# Nanobody mutations against a plasmid maintenance antidote protein, trial by trial

The target is a predicted plasmid maintenance system antidote protein from Neptuniibacter.

Target sequence: MKILNGPPSVGEMIEELYLKPSRLDHSDAAEICQIDETLIGKIISGEEKIGYELAFKLAKGFNTTHSFWLNIQEDFDRADKGGSV

Starting nanobody, the first reference: QVQLVESGGGLVQAGDSLRLACAASGITSGISYMGWFRQAPGKEREYIARIKIKDGSTYYADSVKGRYTISRDNAKNTAYLQMNSLKPEDTANYYCAALDLRLGNYGLDSPNYWGQGTQVTVSS

The structures here are computed models, and every verdict on binding is a prediction drawn from a modelled interface, not a lab measurement.

## Trial 1: G30N, R102S, L108E

Against the target, the G30N, R102S, L108E form is predicted to perform on a par with the reference. None of the three mutations is carried forward.

Numbering is sequential along each chain. Binder Gly30 sits in CDR1 and only grazes target Glu31, and Asn30 does no more. In CDR3, Arg102 rests against the target's Glu31 and Gln34, whereas Ser102 just brushes Glu31. Leu108, also in CDR3, lightly touches target Ser22 and Arg23; Glu108 forms a salt bridge with Arg23, as opposite charges can. That gain may offset the contact lost at 102, but the three changes came together, so this can't be settled.

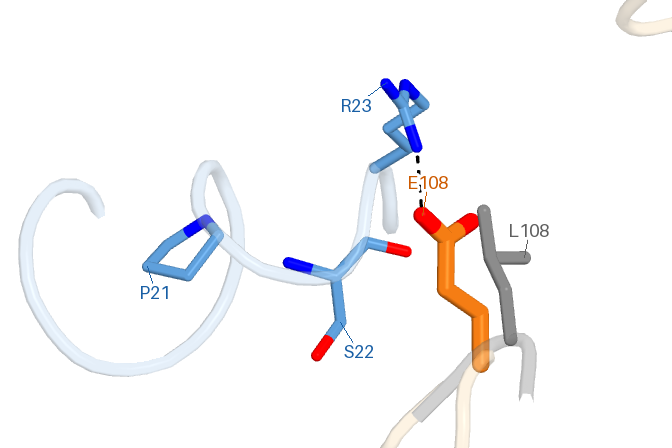
Close-up of L108E beside the target's Pro21, Ser22 and Arg23, with the old side chain in gray, the new one in orange and the target's residues in blue. Each close-up shows one of several predicted models, with close polar atoms joined by dashes; the discussion ignores those that don't recur across predictions.

## Trial 2: Y59E

So, the Y59E variant versus the reference: it is predicted to bind tighter. Y59E is carried forward, and this design becomes the new reference.

Position 59 is in CDR2. Tyr59 has only a marginal contact with target Arg23. Glu59 lies against that arginine and forms a salt bridge with it. The likely reason for the gain is charge: a negative side chain now meets a positive one that the tyrosine left almost unused.

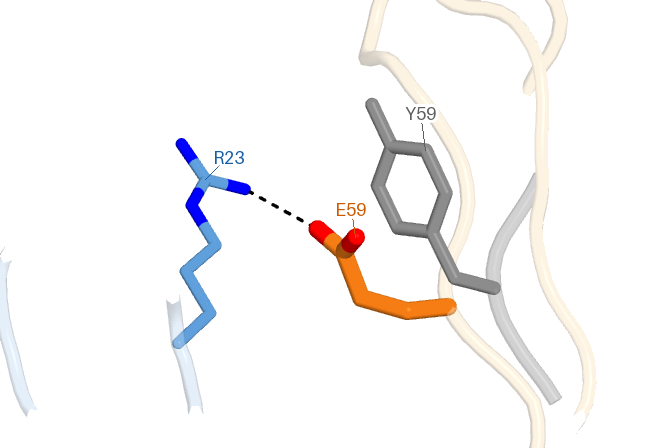
Close-up of Y59E and the target's Arg23.

## Trial 3: R50D

The R50D variant shows poorer predicted binding, so the reference stays as it was.

Arg50, in CDR2, uses its side chain to hydrogen-bond to the target's backbone at Ser22 and Arg23. Asp50 keeps no lasting contact with the target, and the neighboring Glu59 loses its salt bridge with Arg23. An acid might look like a good match for Arg23, but here it doesn't reach a partner. The loss probably reflects the missing hydrogen bonds, and perhaps the missing salt bridge too.

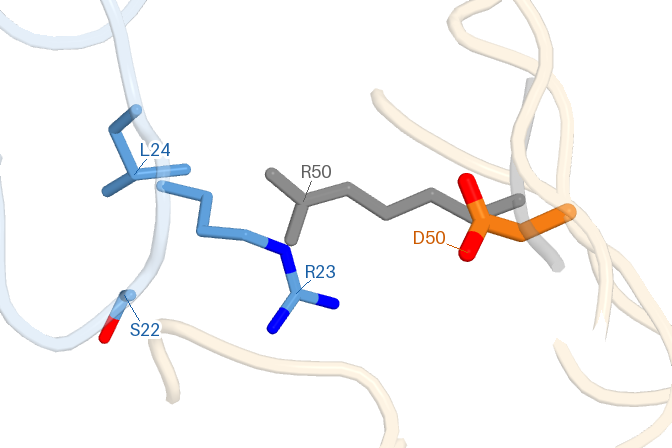
Close-up of R50D near the target's Ser22, Arg23 and Leu24.

## Trial 4: L101F

Against the target, the L101F form is predicted to perform worse than the reference, and Leu101 stays.

Leu101 is in CDR3, nestled against target Leu24, Asp28 and Ile32. Phe101 still touches Asp28 and Ile32 and adds Glu31, but it gives up Leu24. Elsewhere, Lys52 loses its hydrogen bond to Ser27, and Arg102 no longer rests on Glu31. Both side chains are greasy, so polarity isn't the issue; the bulkier ring probably suits this spot less well.

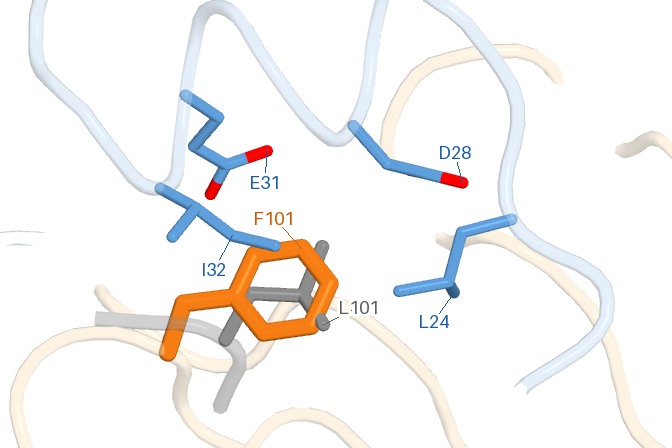
Close-up of L101F among the target's Leu24, Asp28, Glu31 and Ile32.

## Trial 5: R50F, R102H, G107A

So, the R50F, R102H, G107A variant versus the reference: it is predicted to bind weaker. All three mutations are dropped.

In CDR2, Phe50 has no lasting target contact, so Arg50's hydrogen bonds to the backbone of Ser22 and Arg23 are gone. In CDR3, His102 lies against Glu31 much as Arg102 does, and Ala107 grazes Ser22 just as Gly107 does. The clearest change is at 50, where phenylalanine's ring can't replace arginine's hydrogen bonds. That is suggestive, though the trial can't separate the three.

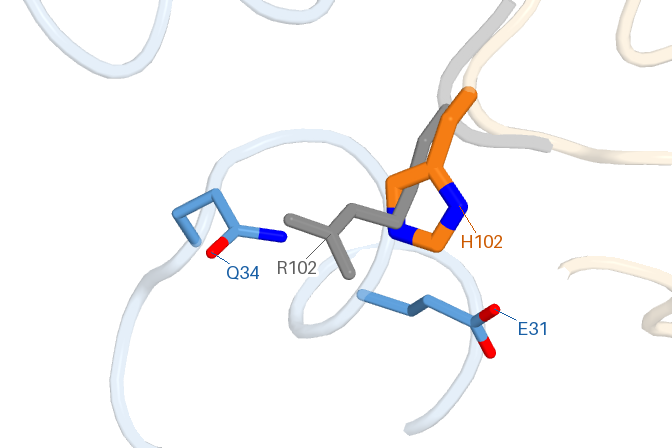
Close-up of R102H near the target's Glu31 and Gln34.

## Trial 6: S32V

The S32V variant shows poorer predicted binding, so Ser32 remains in the reference.

Ser32 sits in CDR1 and hydrogen-bonds to target Glu31. The model doesn't place Val32 reliably, so its contacts can't be read. What is certain is that valine's side chain is purely hydrocarbon and can't make that hydrogen bond. Losing a polar partner for a charged glutamate is a plausible reason for the drop.

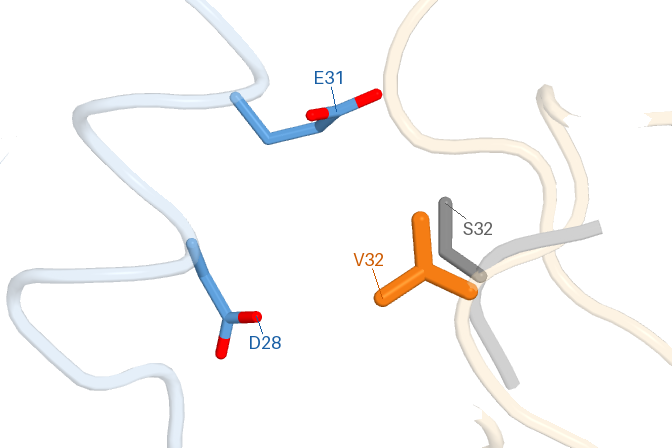
Close-up of S32V near the target's Asp28 and Glu31.

## Trial 7: R102D

Against the target, the R102D form is predicted to perform far worse than the reference. Arg102 stays.

In the reference, this CDR3 arginine rests against target Glu31. The position of Asp102 is uncertain in the model, so there are no dependable new contacts to describe. The probable problem is charge: the mutation swaps a positive side chain for a negative one close to an acidic target residue.

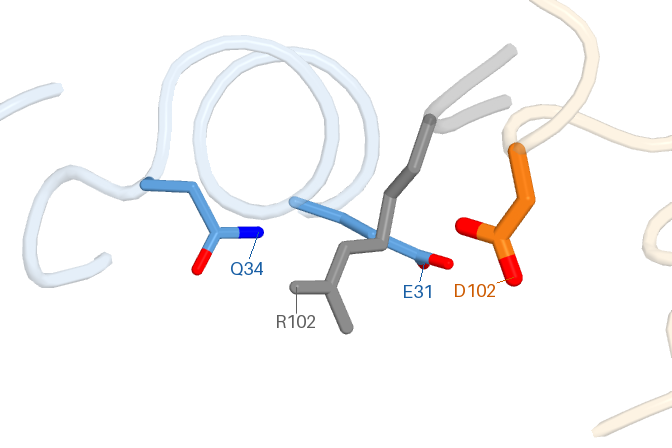
Close-up of R102D near the target's Glu31 and Gln34.

## Trial 8: E59Y, G107N, S110D

So, the E59Y, G107N, S110D variant versus the reference: it is predicted to bind weaker, and nothing is carried forward.

Tyr59 still lies against target Arg23 and hydrogen-bonds to it, but Glu59's salt bridge is gone. Arg50 also loses its hydrogen bond to the backbone of Ser22. In CDR3, Asn107 lacks even Gly107's slight touch on Ser22, while position 110 has no lasting contact before or after. The lost charge pairing may explain the result, but the other two mutations could contribute.

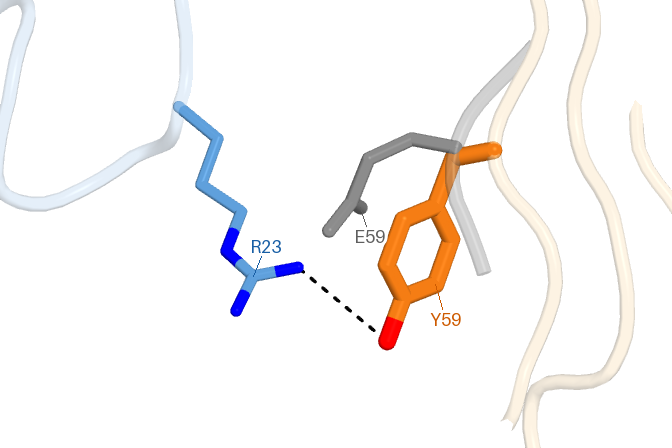
Close-up of E59Y and the target's Arg23.

## Trial 9: S57K, D100N, Y106F

The S57K, D100N, Y106F variant shows better predicted binding. All three mutations are carried forward in the new reference.

In CDR2, Ser57 has no lasting target contact, while Lys57 forms a salt bridge with target Asp25. In CDR3, neither Asp100 nor Asn100 holds a steady contact, though the swap does remove a negative charge. Tyr106 lies against Tyr18 and Ile32; Phe106 keeps both, adds Phe62, and retains the hydrogen bond from the binder's backbone to Ser22. The new salt bridge is an appealing reason, but this trial doesn't isolate it.

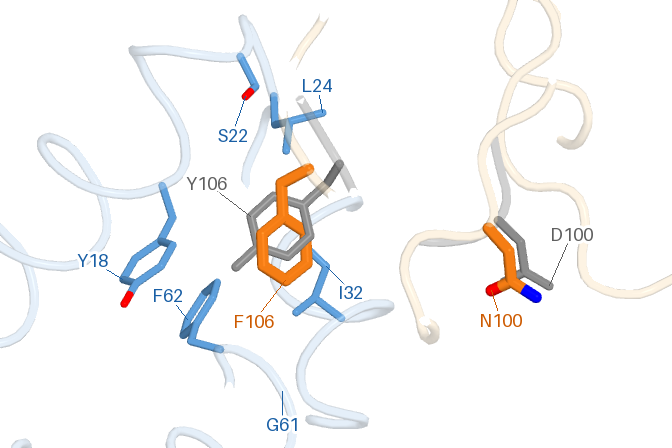
Close-up of Y106F and D100N with the target's Tyr18, Ser22, Leu24, Ile32, Gly61 and Phe62.

## Trial 10: R102E

Against the target, the R102E form is predicted to perform worse than the reference, so it is not kept.

Arg102 now rests against both Glu31 and Gln34 of the target. Glu102 gains a hydrogen bond to Gln34 but puts its negative charge close to Glu31's. Phe106 also loses its contact with Tyr18. Repulsion between the two acids probably outweighs the new hydrogen bond.

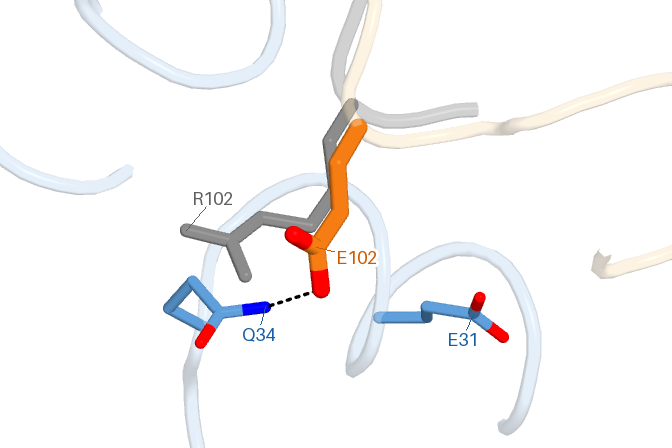
Close-up of R102E near the target's Glu31 and Gln34.

## Trial 11: L101Y

So, the L101Y variant versus the reference: it is predicted to bind far weaker. Leu101 stays.

Tyr101 keeps Leu101's contacts with target Asp28, Glu31 and Ile32, and even adds a hydrogen bond to Asp28. Meanwhile, the backbone hydrogen bond from Phe106 to Ser22 disappears. The local contacts alone would not predict so large a drop. Tyrosine's extra bulk and polarity may disturb the loop, but that is a tentative reading.

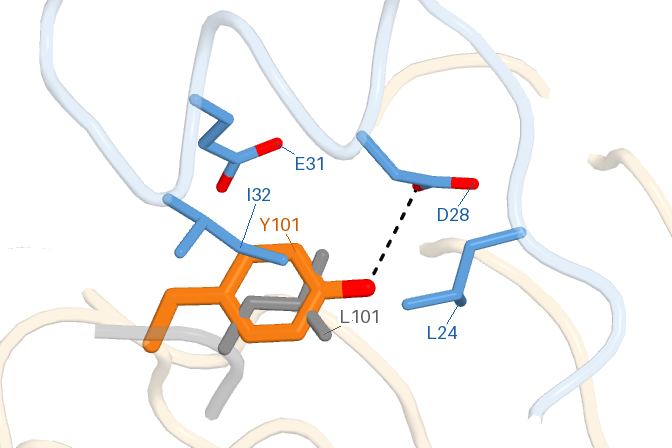
Close-up of L101Y among the target's Leu24, Asp28, Glu31 and Ile32.

## Trial 12: S32G

The S32G variant shows poorer predicted binding, and the reference is unchanged.

Gly32 has no side chain, so Ser32's hydrogen bond to target Glu31 goes and no steady contact replaces it. Arg102 picks up a salt bridge with the same glutamate, yet the prediction still falls. The serine's hydrogen bond therefore seems to matter, and the new salt bridge doesn't appear to make up for it.

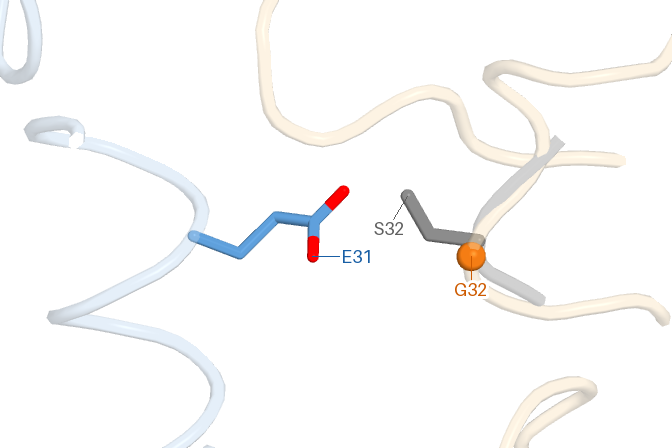
Close-up of S32G near the target's Glu31.

## Trial 13: E59Y

Against the target, the E59Y form is predicted to perform worse than the reference. Glu59 stays.

This time the swap is tested alone. Tyr59 hydrogen-bonds to target Asp25 instead of pairing with Arg23. The hydrogen bonds from Arg50 to the Ser22 backbone and from the Phe106 backbone to Ser22 are lost as well. Tyrosine carries no negative charge to offer Arg23, which probably accounts for at least part of the loss.

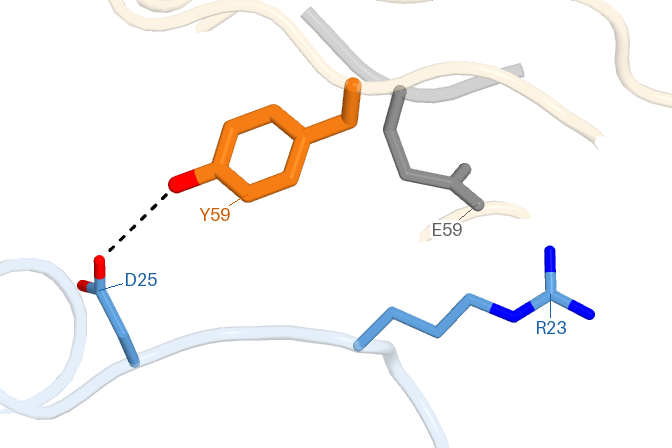
Close-up of E59Y near the target's Arg23 and Asp25.

## Trial 14: Y33R, R102N, L108A

So, the Y33R, R102N, L108A variant versus the reference: it is predicted to bind far weaker, and all three mutations are dropped.

Tyr33, in CDR1, lies against target Leu24 and Asp28 and hydrogen-bonds to Asp28. In CDR3, Arg102 covers Glu31 and Gln34, while Leu108 lightly touches Pro21, Ser22 and Arg23. None of the three replacements is placed reliably. Losing Tyr33's aromatic and polar contacts may well hurt, but the blame can't be divided.

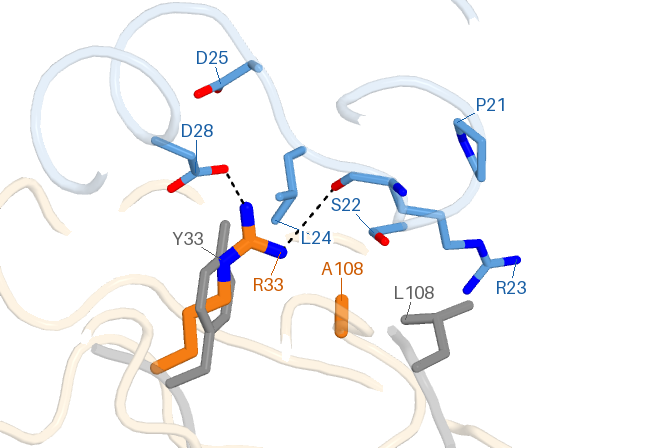
Close-up of Y33R and L108A with the target's Pro21, Ser22, Arg23, Leu24, Asp25 and Asp28.

## Trial 15: R102T

The R102T variant shows essentially unchanged predicted binding, so the reference keeps Arg102.

Thr102 makes only slight contact with target Glu31 and Gln34, where arginine rests against both. Phe106 also loses its contact with Tyr18. Even so, the prediction holds. A small, uncharged polar side chain seems tolerable here, perhaps because it brings no negative charge toward Glu31.

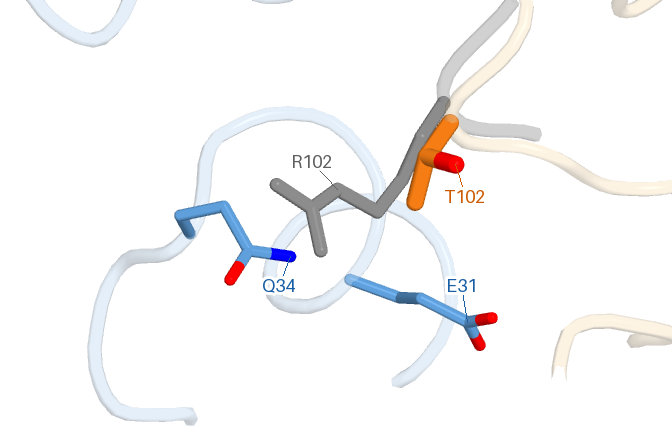
Close-up of R102T near the target's Glu31 and Gln34.

## Trial 16: F106Y

Against the target, the F106Y form is predicted to perform on a par with the reference, which keeps Phe106.

Tyr106 retains the contacts with target Tyr18, Ile32 and Phe62 and the backbone hydrogen bond to Ser22. Its side chain adds a hydrogen bond to the backbone of Phe62, with no visible benefit. The shared aromatic ring probably does most of the work. This also suggests that Y106F was not the main source of the gain in trial 9, leaving S57K, D100N or both.

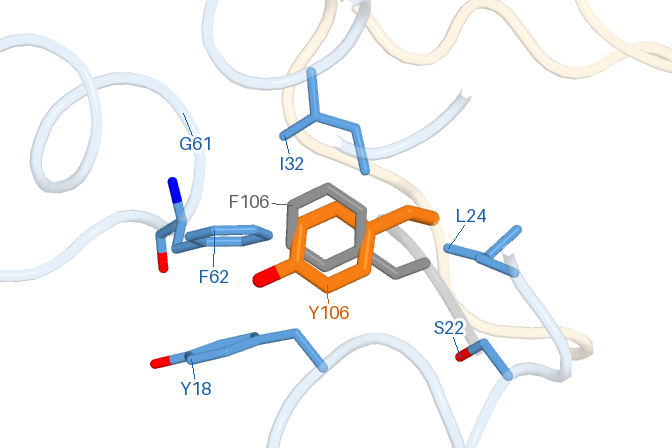
Close-up of F106Y with the target's Tyr18, Ser22, Leu24, Ile32, Gly61 and Phe62.

## Trial 17: P111A

So, the P111A variant versus the reference: it is predicted to bind far tighter. P111A is carried forward in the new reference.

Position 111 lies late in CDR3, and neither Pro111 nor Ala111 has a lasting target contact. The recorded change is at Arg50, which now lies against target Arg23 despite their like charges. That doesn't explain so large a gain. Replacing proline does free the backbone, so an effect on loop shape is possible, but the contacts don't show one.

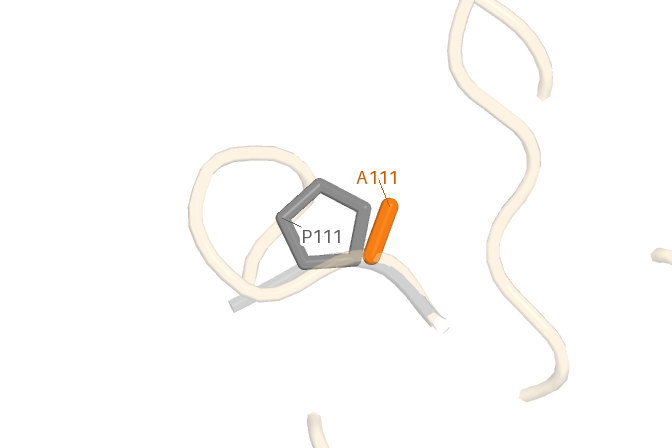
Close-up of P111A, with no target residue close enough to be drawn.

## Trial 18: R102Y

The R102Y variant shows poorer predicted binding, so Arg102 stays.

In this reference, Arg102 rests against target Glu31 and Gln34 and hydrogen-bonds to Gln34. Tyr102 still lies against Gln34 and gains a hydrogen bond to Lys60, but it leaves Glu31. Tyrosine is bulky and uncharged, and its new partner apparently doesn't compensate for what arginine provided.

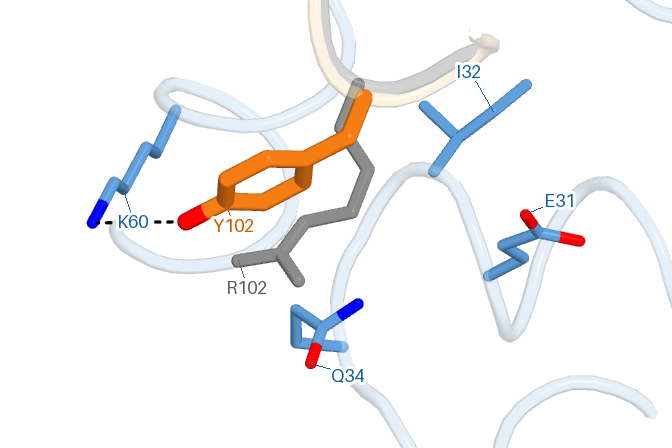
Close-up of R102Y with the target's Glu31, Ile32, Gln34 and Lys60.

## The overall best design

The best prediction belongs to the design from trial 17, which carries S57K, Y59E, D100N, Y106F and P111A and is predicted to bind far better than the start.

Final sequence: QVQLVESGGGLVQAGDSLRLACAASGITSGISYMGWFRQAPGKEREYIARIKIKDGKTEYADSVKGRYTISRDNAKNTAYLQMNSLKPEDTANYYCAALNLRLGNFGLDSANYWGQGTQVTVSS

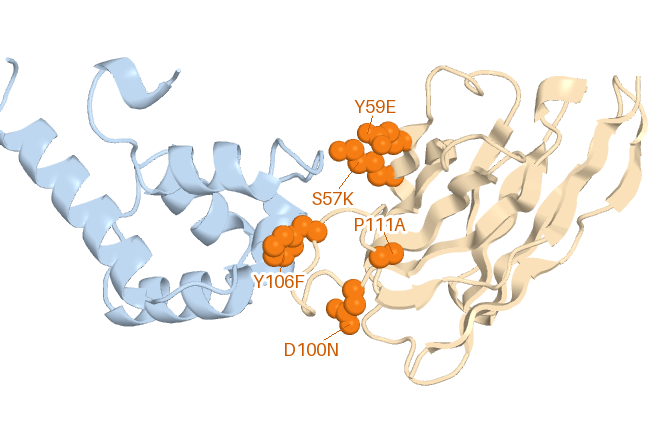
The whole final complex, with the target in pale blue, the binder in pale orange, and the side chains that differ from the start as orange spheres.

## What this target wants from a binder

The predictions favor matching charges around the target's Arg23 and Asp25. An acid at binder position 59 suits Arg23, and going back to tyrosine costs binding even when tested alone. A lysine at 57 can pair with Asp25, though its share of the trial 9 gain is unproven. Arg50 is best kept for its hydrogen bonds to the target's backbone: aspartate does worse, and so does phenylalanine, though only in a combined trial.

Near Glu31, the predictions favor a small hydrogen-bonding side chain at 32, since both valine and glycine lose ground. At 102, arginine is never beaten. Threonine matches it, and serine appears tolerable in a combination, while aspartate and glutamate fare worse, as does tyrosine. The thing to avoid there is negative charge facing Glu31.

For the greasier surface, leucine at 101 is favored over phenylalanine and, more strongly, tyrosine. Position 106 wants an aromatic ring, and either phenylalanine or tyrosine serves. Tyr33 is worth keeping for its contacts with Leu24 and Asp28, although its replacement was tested only alongside other changes.

Finally, alanine at 111 brings a large predicted gain without touching the target. Positions away from the interface deserve testing too, even when the contacts can't say why they matter.